Scientist: The target is a DUF952 domain-containing protein from a eukaryote, with this sequence: MVFPTVSGEDAGRWAPTGLGDGTHAHSVPKRVFKLAIQEEVTAFNKSGKIESSLDATDGFIHLSDNVSARVVAKLFFTKATDLRLIELDAQKFEGPIQWIIGKMGDAQPDRKVLDRAKTTIHFLRSDGCVHVYGGVSTKWIVREEAVPLGADGVHIFPEWLDAM
The binder is a nanobody, and our first template is this starting design: QVQLVETGGGLVQAGGSLRLSCATSGFLAYVTSRGWYRQAPGKERELVASIRVNGKTEYADSVKGRFTISRDNAKNTISLEMNSLKPDDTAVYYCNIRRGGYNTIDNWGQGTQVTVSS

Predicted starting complex, target first:
Amino acid sequence: MVFPTVSGEDAGRWAPTGLGDGTHAHSVPKRVFKLAIQEEVTAFNKSGKIESSLDATDGFIHLSDNVSARVVAKLFFTKATDLRLIELDAQKFEGPIQWIIGKMGDAQPDRKVLDRAKTTIHFLRSDGCVHVYGGVSTKWIVREEAVPLGADGVHIFPEWLDAM
Amino acid sequence: QVQLVETGGGLVQAGGSLRLSCATSGFLAYVTSRGWYRQAPGKERELVASIRVNGKTEYADSVKGRFTISRDNAKNTISLEMNSLKPDDTAVYYCNIRRGGYNTIDNWGQGTQVTVSS
Repeated sequence: MVFPTVSGEDAGRWAPTGLGDGTHAHSVPKRVFKLAIQEEVTAFNKSGKIESSLDATDGFIHLSDNVSARVVAKLFFTKATDLRLIELDAQKFEGPIQWIIGKMGDAQPDRKVLDRAKTTIHFLRSDGCVHVYGGVSTKWIVREEAVPLGADGVHIFPEWLDAM
Repeated sequence: QVQLVETGGGLVQAGGSLRLSCATSGFLAYVTSRGWYRQAPGKERELVASIRVNGKTEYADSVKGRFTISRDNAKNTISLEMNSLKPDDTAVYYCNIRRGGYNTIDNWGQGTQVTVSS
């Protein structure tokens, strides 16, 4: 069992209001990633929470799987010279944990669904977006590394990201 | 890339109603808001209505109480119900998706004409 749920060992991936496609029930990411600039990382360490201004506004923590992190950097961190990659152990997020597998465009889980668990992880699998409700502690950081901007304007990610 | 396609525009009498729809597709990570803007000839593009990811809505003062923005997640569409239309509502209406992290990206549709005759 990769991630326990409120309702059972294997069922958290399919909440009643969540839409899982079933094709990735075994492949929910154990490791998820936060991209942030240094100022944000400093703030996370002070607060003990992985929460940017955007996360606070949206009401969930924006994380990525290992594939989408590069796309996020290219689109939304253009020209950032102080980009950091934070690897998090999603298995250790505060439990009970429920997983909802869906697709981009799905509604946020409603309050009734969110109330079933301490942590809800809404994995929008087609885009590799990982939306976490209930907060993410800095305690769950596995590692944090620089993602330097290359001369061609493309961020240079660590090799181990692709091995995941 | 993100693609946005508006439908539902047309000619309508003052006091009438229209429903605009915007089909959305593509890589939609980091969406902060979805919305409708409009531009009358010779004027600046202006916000009509927006809906944030958390469901919070915002409306231009000139349309409050008459227009309603909504989102259909199953169909990846954004809709604008327009009631009690006035000639001043005549414009090209554009669907918008705003995405942001460190930097912000606005994505725009091609627009759909709404003409309100008196």
How does it sit on the target?

Colleague: Keep in mind that everything here, structures and binding effects alike, is computed; nothing has been measured in a laboratory. Residues are numbered straight along each chain, not by an antibody scheme. In the model, the nanobody covers a largely greasy patch on the target, edged with acids.

From its first loop, Phe27 lies against target Val71, Leu75 and Asp127, Leu28 meets Met104, and Tyr30 nestles among Leu54, His62, Val72 and Phe76. In the second loop, Val53 contacts Asp58 and Phe60, while Asn54's side chain hydrogen-bonds to the backbone of Thr57. In the third, Arg99, Tyr102, Asn103 and Ile105 gather around target Phe76 and its neighbours. Two framework residues, Arg71 and Asn73, reach the target loop around Gly105.

Scientist: Take the third loop first. Is predicted binding lower or higher after arginine 99 to glutamine?

Colleague: Neither; it's predicted to be essentially the same, so the template stays. Arg99 rests on target Phe76, and Gln99 does too. The positive charge probably adds little here, since the contact is with an uncharged aromatic ring.

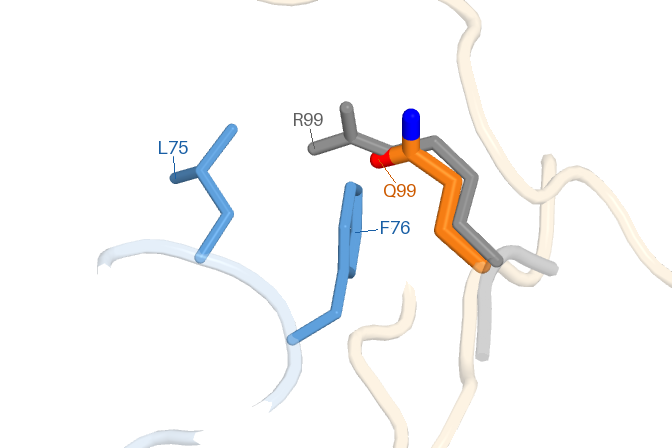
Arginine 99 to glutamine beside target Leu75 and Phe76, with the old side chain in gray, the new one in orange and the target's residues in blue. Here and below, any dashes link polar atoms that lie close in one sampled model; a bond that most other predictions lack is treated as absent in the text.

Scientist: Now a double swap in the first loop: phenylalanine 27 to tyrosine and tyrosine 30 to aspartate. Does the pair make the binder stickier?

Colleague: No, it's predicted to be far less sticky, and the template stays. The model can't place either new side chain reliably. Tyr30 sits among Leu54, Val72 and Phe76 on the target, and a small charged aspartate is likely a poor substitute for an aromatic ring there. The swaps came together, though, so the tyrosine at 27 may share the blame.

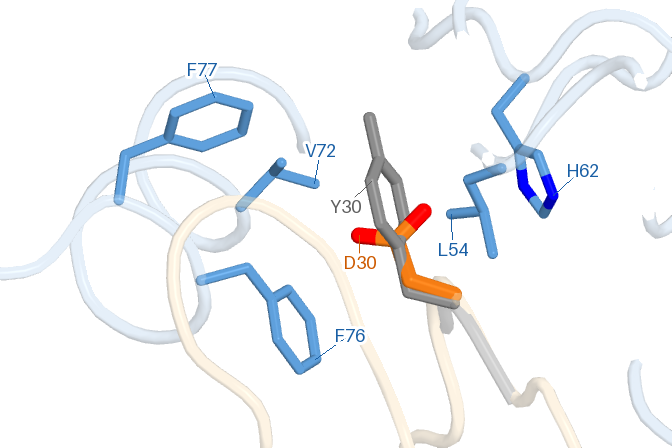
Tyrosine 30 to aspartate, the variant laid onto the earlier design's pose, near target Leu54, His62, Val72, Phe76 and Phe77.

Scientist: Next, valine 53 to isoleucine in the second loop, with glycine 101 to phenylalanine in the third. Would that count as affinity-maturing?

Colleague: No, the prediction is that it erodes affinity, so we keep the template. Ile53 still touches target Asp58 and Phe60, but the hydrogen bond from residue 53's backbone to Gln108 is gone. Phe101 gains contact with Leu54 and Phe77, where Gly101 made only glancing contact, yet Asn103 loses its side-chain bond to the backbone of Leu75. Perhaps the added bulk shifts the loops, but the pair can't tell us which swap is responsible.

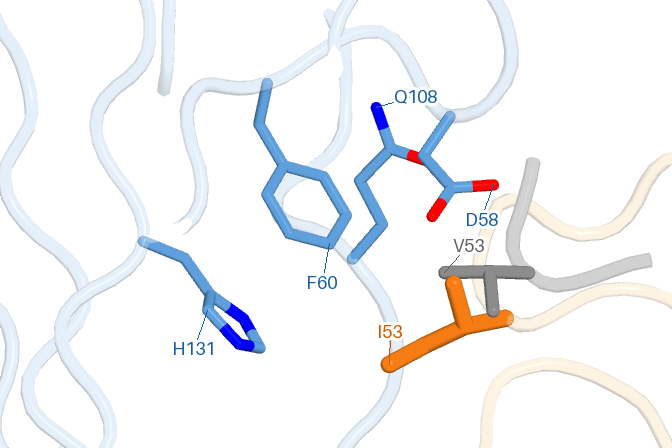
Valine 53 to isoleucine near target Asp58, Phe60, Gln108 and His131.

Scientist: Does glycine 101 to threonine, together with isoleucine 105 to aspartate, reduce the affinity?

Colleague: Yes, by a large margin in the predictions, and the template stands. Neither new residue settles into a dependable position. Ile105 lies against target Leu75 and Phe76, and a charged aspartate is probably ill at ease on that greasy surface. Threonine 101's share is unknown.

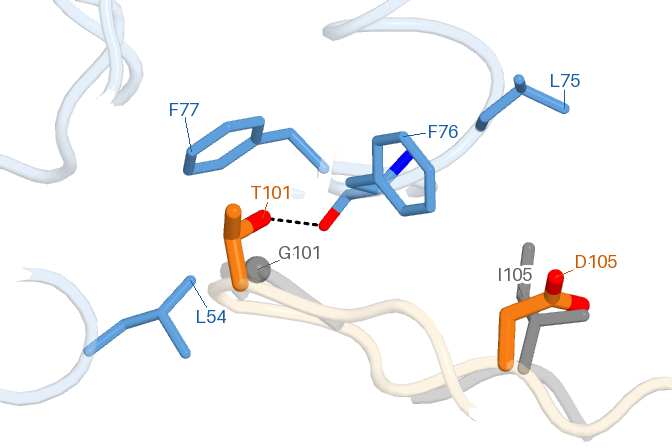
Glycine 101 to threonine and isoleucine 105 to aspartate near target Leu54, Leu75, Phe76 and Phe77.

Scientist: Back to position 30, alone this time: tyrosine 30 to phenylalanine. Where does that variant land relative to the template?

Colleague: Below it, by prediction, so the template is unchanged. This swap removes only a hydroxyl and keeps the ring, yet the model loses its reliable placement among Leu54, His62, Val72 and Phe76. The hydroxyl seems to matter, but the template's listed contacts include no hydrogen bond from it, so they don't explain why.

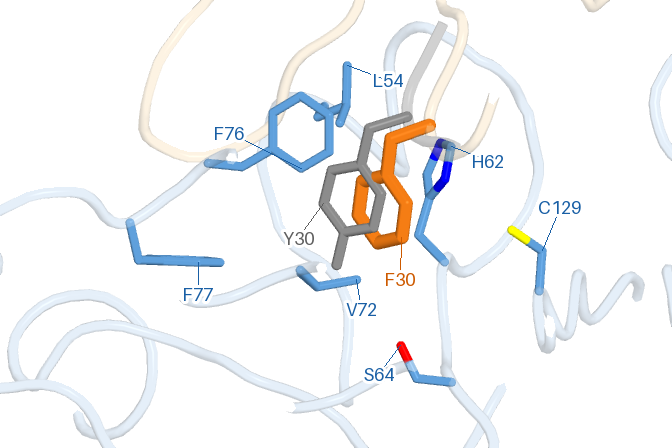
Tyrosine 30 to phenylalanine near target Leu54, His62, Ser64, Val72, Phe76, Phe77 and Cys129.

Scientist: Would phenylalanine 27 to aspartate, paired with arginine 99 to tyrosine, bind less well than the template?

Colleague: Yes, far less well in the predictions, and the template stays. Phe27 touches Val71 and Leu75 but also Asp127. An aspartate there gives up the greasy contact and would likely be repelled by the target's own acid. Tyrosine 99 has no trustworthy placement either, and its effect can't be separated.

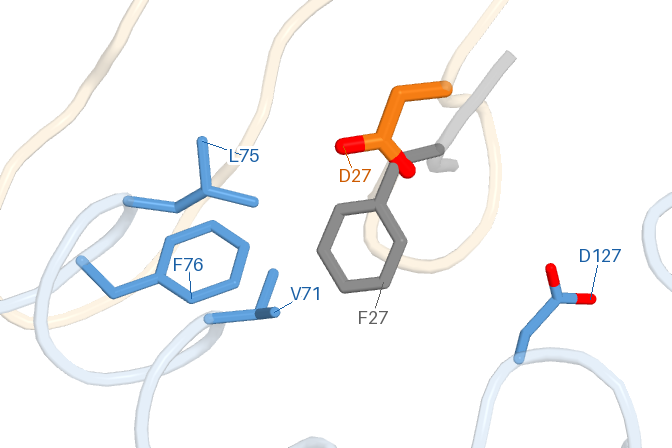
Phenylalanine 27 to aspartate near target Val71, Leu75, Phe76 and Asp127.

Scientist: Next pair: threonine 32 to histidine in the first loop and glycine 101 to aspartate in the third. Is predicted binding lower or higher?

Colleague: Higher, so this variant becomes the template. Thr32 only touches target Leu54; His32 keeps that contact and adds a hydrogen bond to Asp58, which may well help. Asp101 now reaches Leu54 and Phe77, but it also sits close to Glu40, another negative charge. The gain belongs to the pair, not to either swap alone.

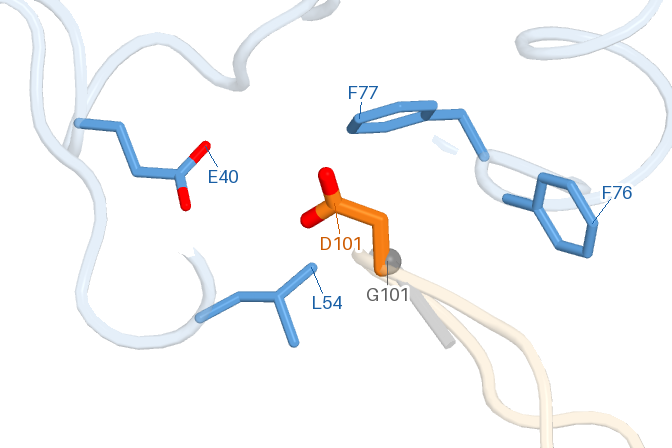
Glycine 101 to aspartate near target Glu40, Leu54, Phe76 and Phe77.

Scientist: So the template now has His32 and Asp101. Does aspartate 101 to proline make it stickier?

Colleague: Yes, it's predicted to be stickier, and this becomes the template. Pro101 rests on target Phe76 and Phe77, and the negative charge beside Glu40 is gone, which is the likely benefit. The gain comes despite losses nearby: Asn73 leaves Asp106, Tyr102 gives up a backbone-to-backbone bond with Phe76, and Asn103's side chain drops its bond to the backbone of Leu75.

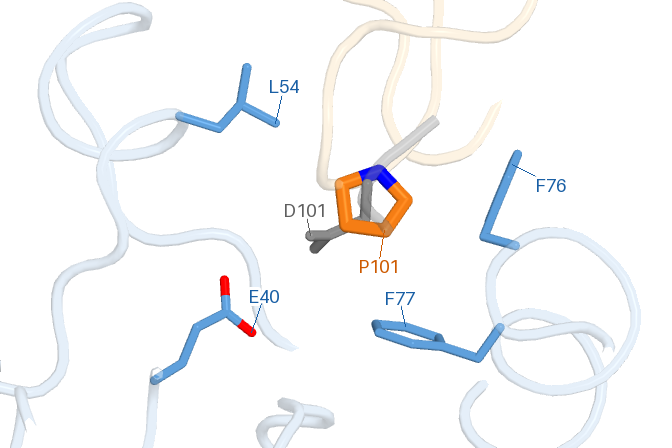
Aspartate 101 to proline near target Glu40, Leu54, Phe76 and Phe77.

Scientist: With Pro101 in place, would phenylalanine 27 to arginine be affinity-maturing?

Colleague: No, it's predicted to erode affinity, so the template holds. Phe27 in this template spans Ser68, Val71, Val72, Leu75 and Asp127. Arg27 keeps only Asp127. An opposite charge facing that acid apparently doesn't repay the lost greasy contact.

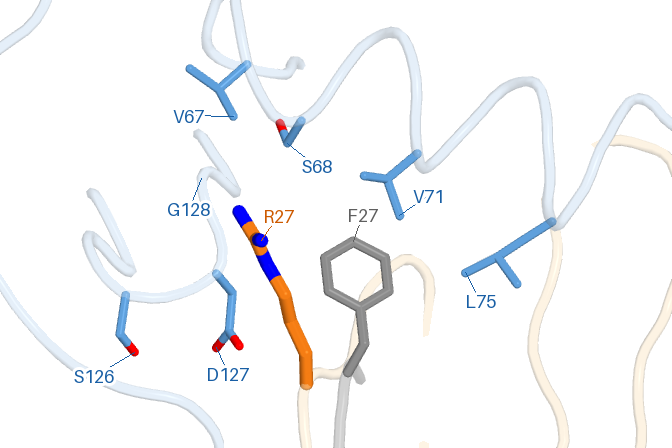
Phenylalanine 27 to arginine near target Val67, Ser68, Val71, Leu75, Ser126, Asp127 and Gly128.

Scientist: Does serine 33 to threonine, along with arginine 52 to threonine, reduce the affinity?

Colleague: No, the pair is predicted to raise it, and the variant becomes the template. The new residues don't explain this directly: neither threonine makes a steady target contact, and Arg52 only grazed Thr57 before. Elsewhere, Asn54's side chain now hydrogen-bonds to the backbone of Asp58, and Asn73 touches Asp106. Those changes may contribute, but the cause remains open.

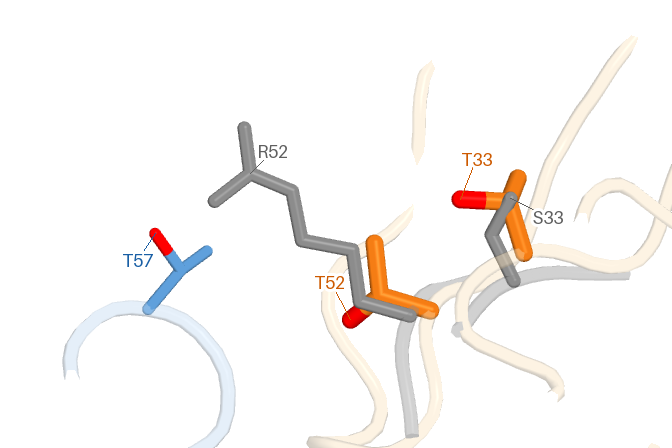
Arginine 52 to threonine and serine 33 to threonine near target Thr57.

Scientist: So Thr33 and Thr52 are carried forward. Where does alanine 29 to leucine with valine 53 to serine land?

Colleague: Far below the template, by prediction, so nothing changes. Neither new side chain can be placed with confidence. Serine is smaller and more polar than valine, so it probably suits target Phe60 less well. Leu29 is bulkier than the alanine that just grazes Phe76, Met104, Asp127 and Cys129. The two effects can't be split.

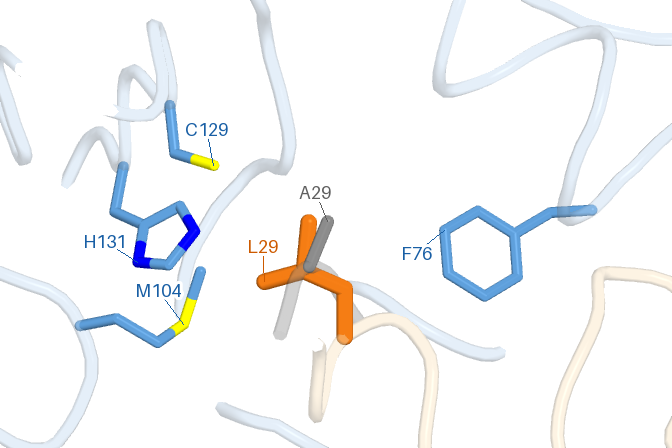
Alanine 29 to leucine near target Phe76, Met104, Cys129 and His131.

Scientist: Would a variant with glycine 100 to arginine and tyrosine 102 to arginine bind less well than the template?

Colleague: Yes, far less well in the predictions, and the template stays. Tyr102 now hydrogen-bonds to Glu40 and lies against Phe77. Arginine could in principle suit the acid, but it has no aromatic ring to offer Phe77, a plausible reason for the drop. Neither arginine has a reliable position, and Arg100 may be just as much at fault.

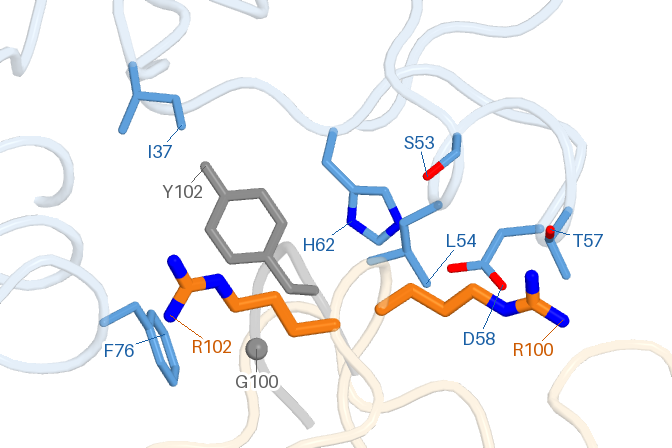
Tyrosine 102 to arginine and glycine 100 to arginine, the variant laid onto the earlier design's pose, near target Ile37, Ser53, Leu54, Thr57, Asp58, His62 and Phe76.

Scientist: Alanine 29 by itself, then: is predicted binding lower or higher after alanine 29 to tryptophan?

Colleague: Lower, so the template stays, even though Trp29 touches much more of the target, including Ser64, Ser68, Val72, Phe76, Met104 and Asp127. Meanwhile Phe27 loses Ser68, Val72 and Asp127. The large ring probably crowds Phe27 out of part of its site, so new contact is bought at the expense of old.

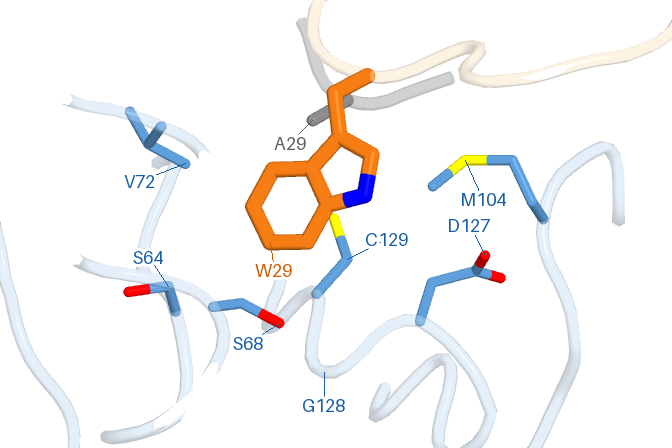
Alanine 29 to tryptophan near target Ser64, Ser68, Val72, Met104, Asp127, Gly128 and Cys129.

Scientist: And gentler changes there, leucine 28 to isoleucine with alanine 29 to glycine: stickier or not?

Colleague: Much less sticky, by prediction, and the template is kept. Leu28 touches Met104, and its backbone hydrogen-bonds to Asp127; with the swaps, neither residue is placed dependably. Both changes are small and uncharged, so the contacts don't account for so large a drop, or say which swap matters more.

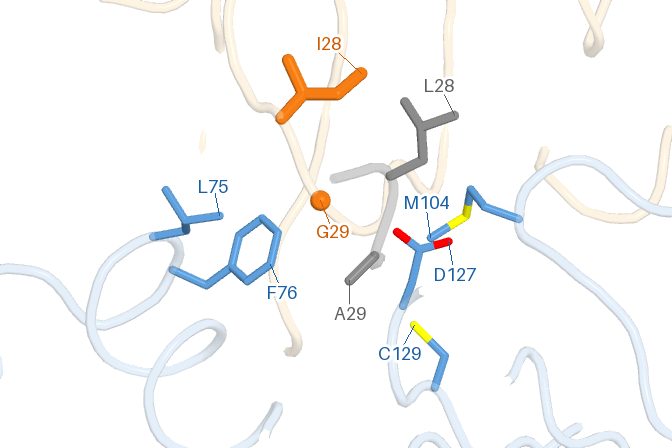
Alanine 29 to glycine and leucine 28 to isoleucine near target Leu75, Phe76, Met104, Asp127 and Cys129.

Scientist: Would histidine 32 to valine plus tyrosine 102 to histidine mature the affinity?

Colleague: No, the pair is predicted to erode it, so the template stays. Val32 can't keep the hydrogen bond to Asp58 and only grazes Leu54. His102 touches Ile37 and Phe77 but loses the bond to Glu40. Asn54 and Asn103 pick up new hydrogen bonds, yet these don't seem to make up for losing two polar links to target acids. Neither swap can be blamed alone.

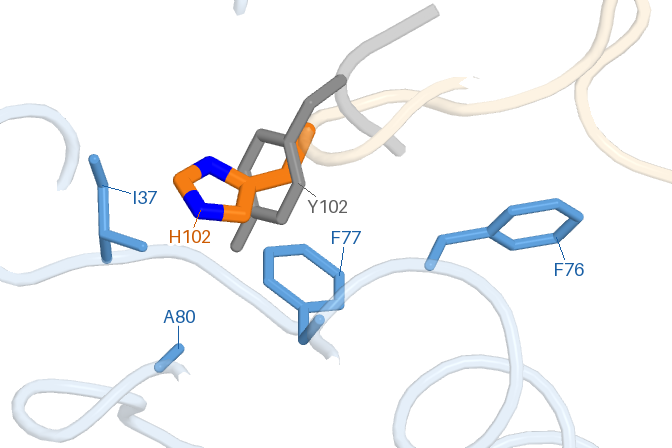
Tyrosine 102 to histidine, the old binder laid onto the new pose, near target Ile37, Phe76, Phe77 and Ala80.

Scientist: What about arginine 99 to glutamine again, now with proline 101 to glycine? Does that reduce the affinity?

Colleague: Yes, it's predicted to, and the template is unchanged. Gln99 still rests on Phe76, as before. Gly101 has no side chain to set against Phe76 and Phe77, so it only grazes the target, and Tyr102 loses its bond to Glu40. Since glutamine 99 alone was neutral in the earlier template, the glycine is the likelier culprit, though not a proven one.

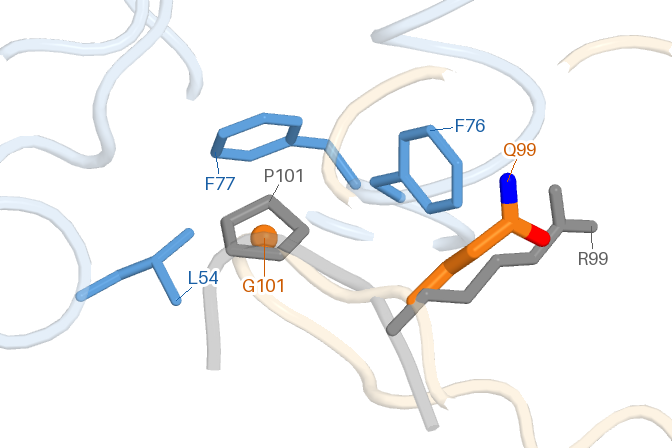
Proline 101 to glycine and arginine 99 to glutamine near target Leu54, Phe76 and Phe77.

Scientist: That was the last variant. Which design comes out on top?

Colleague: The current template, the one that took on Thr33 and Thr52. It differs from the start by His32, Thr33, Thr52 and Pro101, and its predicted binding is far better than the starting design's. Its sequence is: QVQLVETGGGLVQAGGSLRLSCATSGFLAYVHTRGWYRQAPGKERELVASITVNGKTEYADSVKGRFTISRDNAKNTISLEMNSLKPDDTAVYYCNIRRGPYNTIDNWGQGTQVTVSS

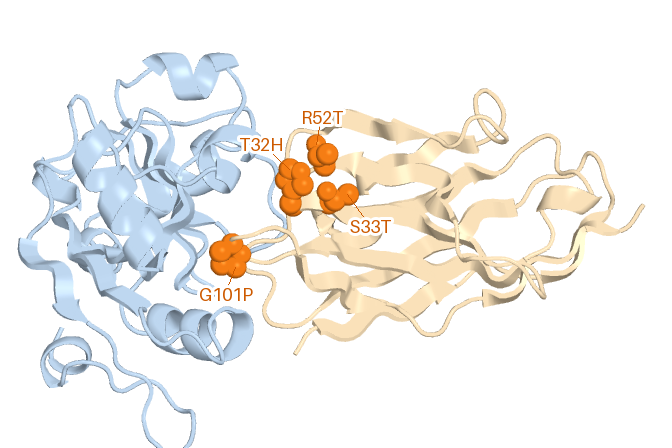
The whole final complex, with the target in pale blue, the binder in pale orange and the side chains that differ from the start as orange spheres.

Scientist: So what does this target want from a binder?

Colleague: The predictions favor greasy and aromatic side chains over the central patch, with a few polar groups reaching its edges.

Position 27 wants phenylalanine: arginine alone is worse, and tyrosine and aspartate both appear in losing pairs. Position 30 wants tyrosine specifically, since even phenylalanine falls short. Position 29 seems to want a small alanine: tryptophan alone hurts, and leucine and glycine each sit in poor pairs. Leu28, Val53 and Ile105 also look worth keeping, though they were only ever changed alongside something else.

At the acidic edge, His32 can bond to Asp58 and Tyr102 to Glu40, while Tyr102 also covers Phe77. The support for both comes from paired swaps, so hold it loosely. At 101, a compact, uncharged proline against Phe76 and Phe77 is favored, and it beats aspartate in a direct comparison. Position 99 is more forgiving, as arginine and glutamine do about equally well on Phe76.

What to avoid is an acid near Glu40 or Asp127, a charge in place of a greasy contact, and bulk that pushes good neighbours aside. More contact isn't automatically better, as Trp29 shows. And the gain from Thr33 and Thr52 is a reminder that some predicted improvements have no clear explanation at the interface.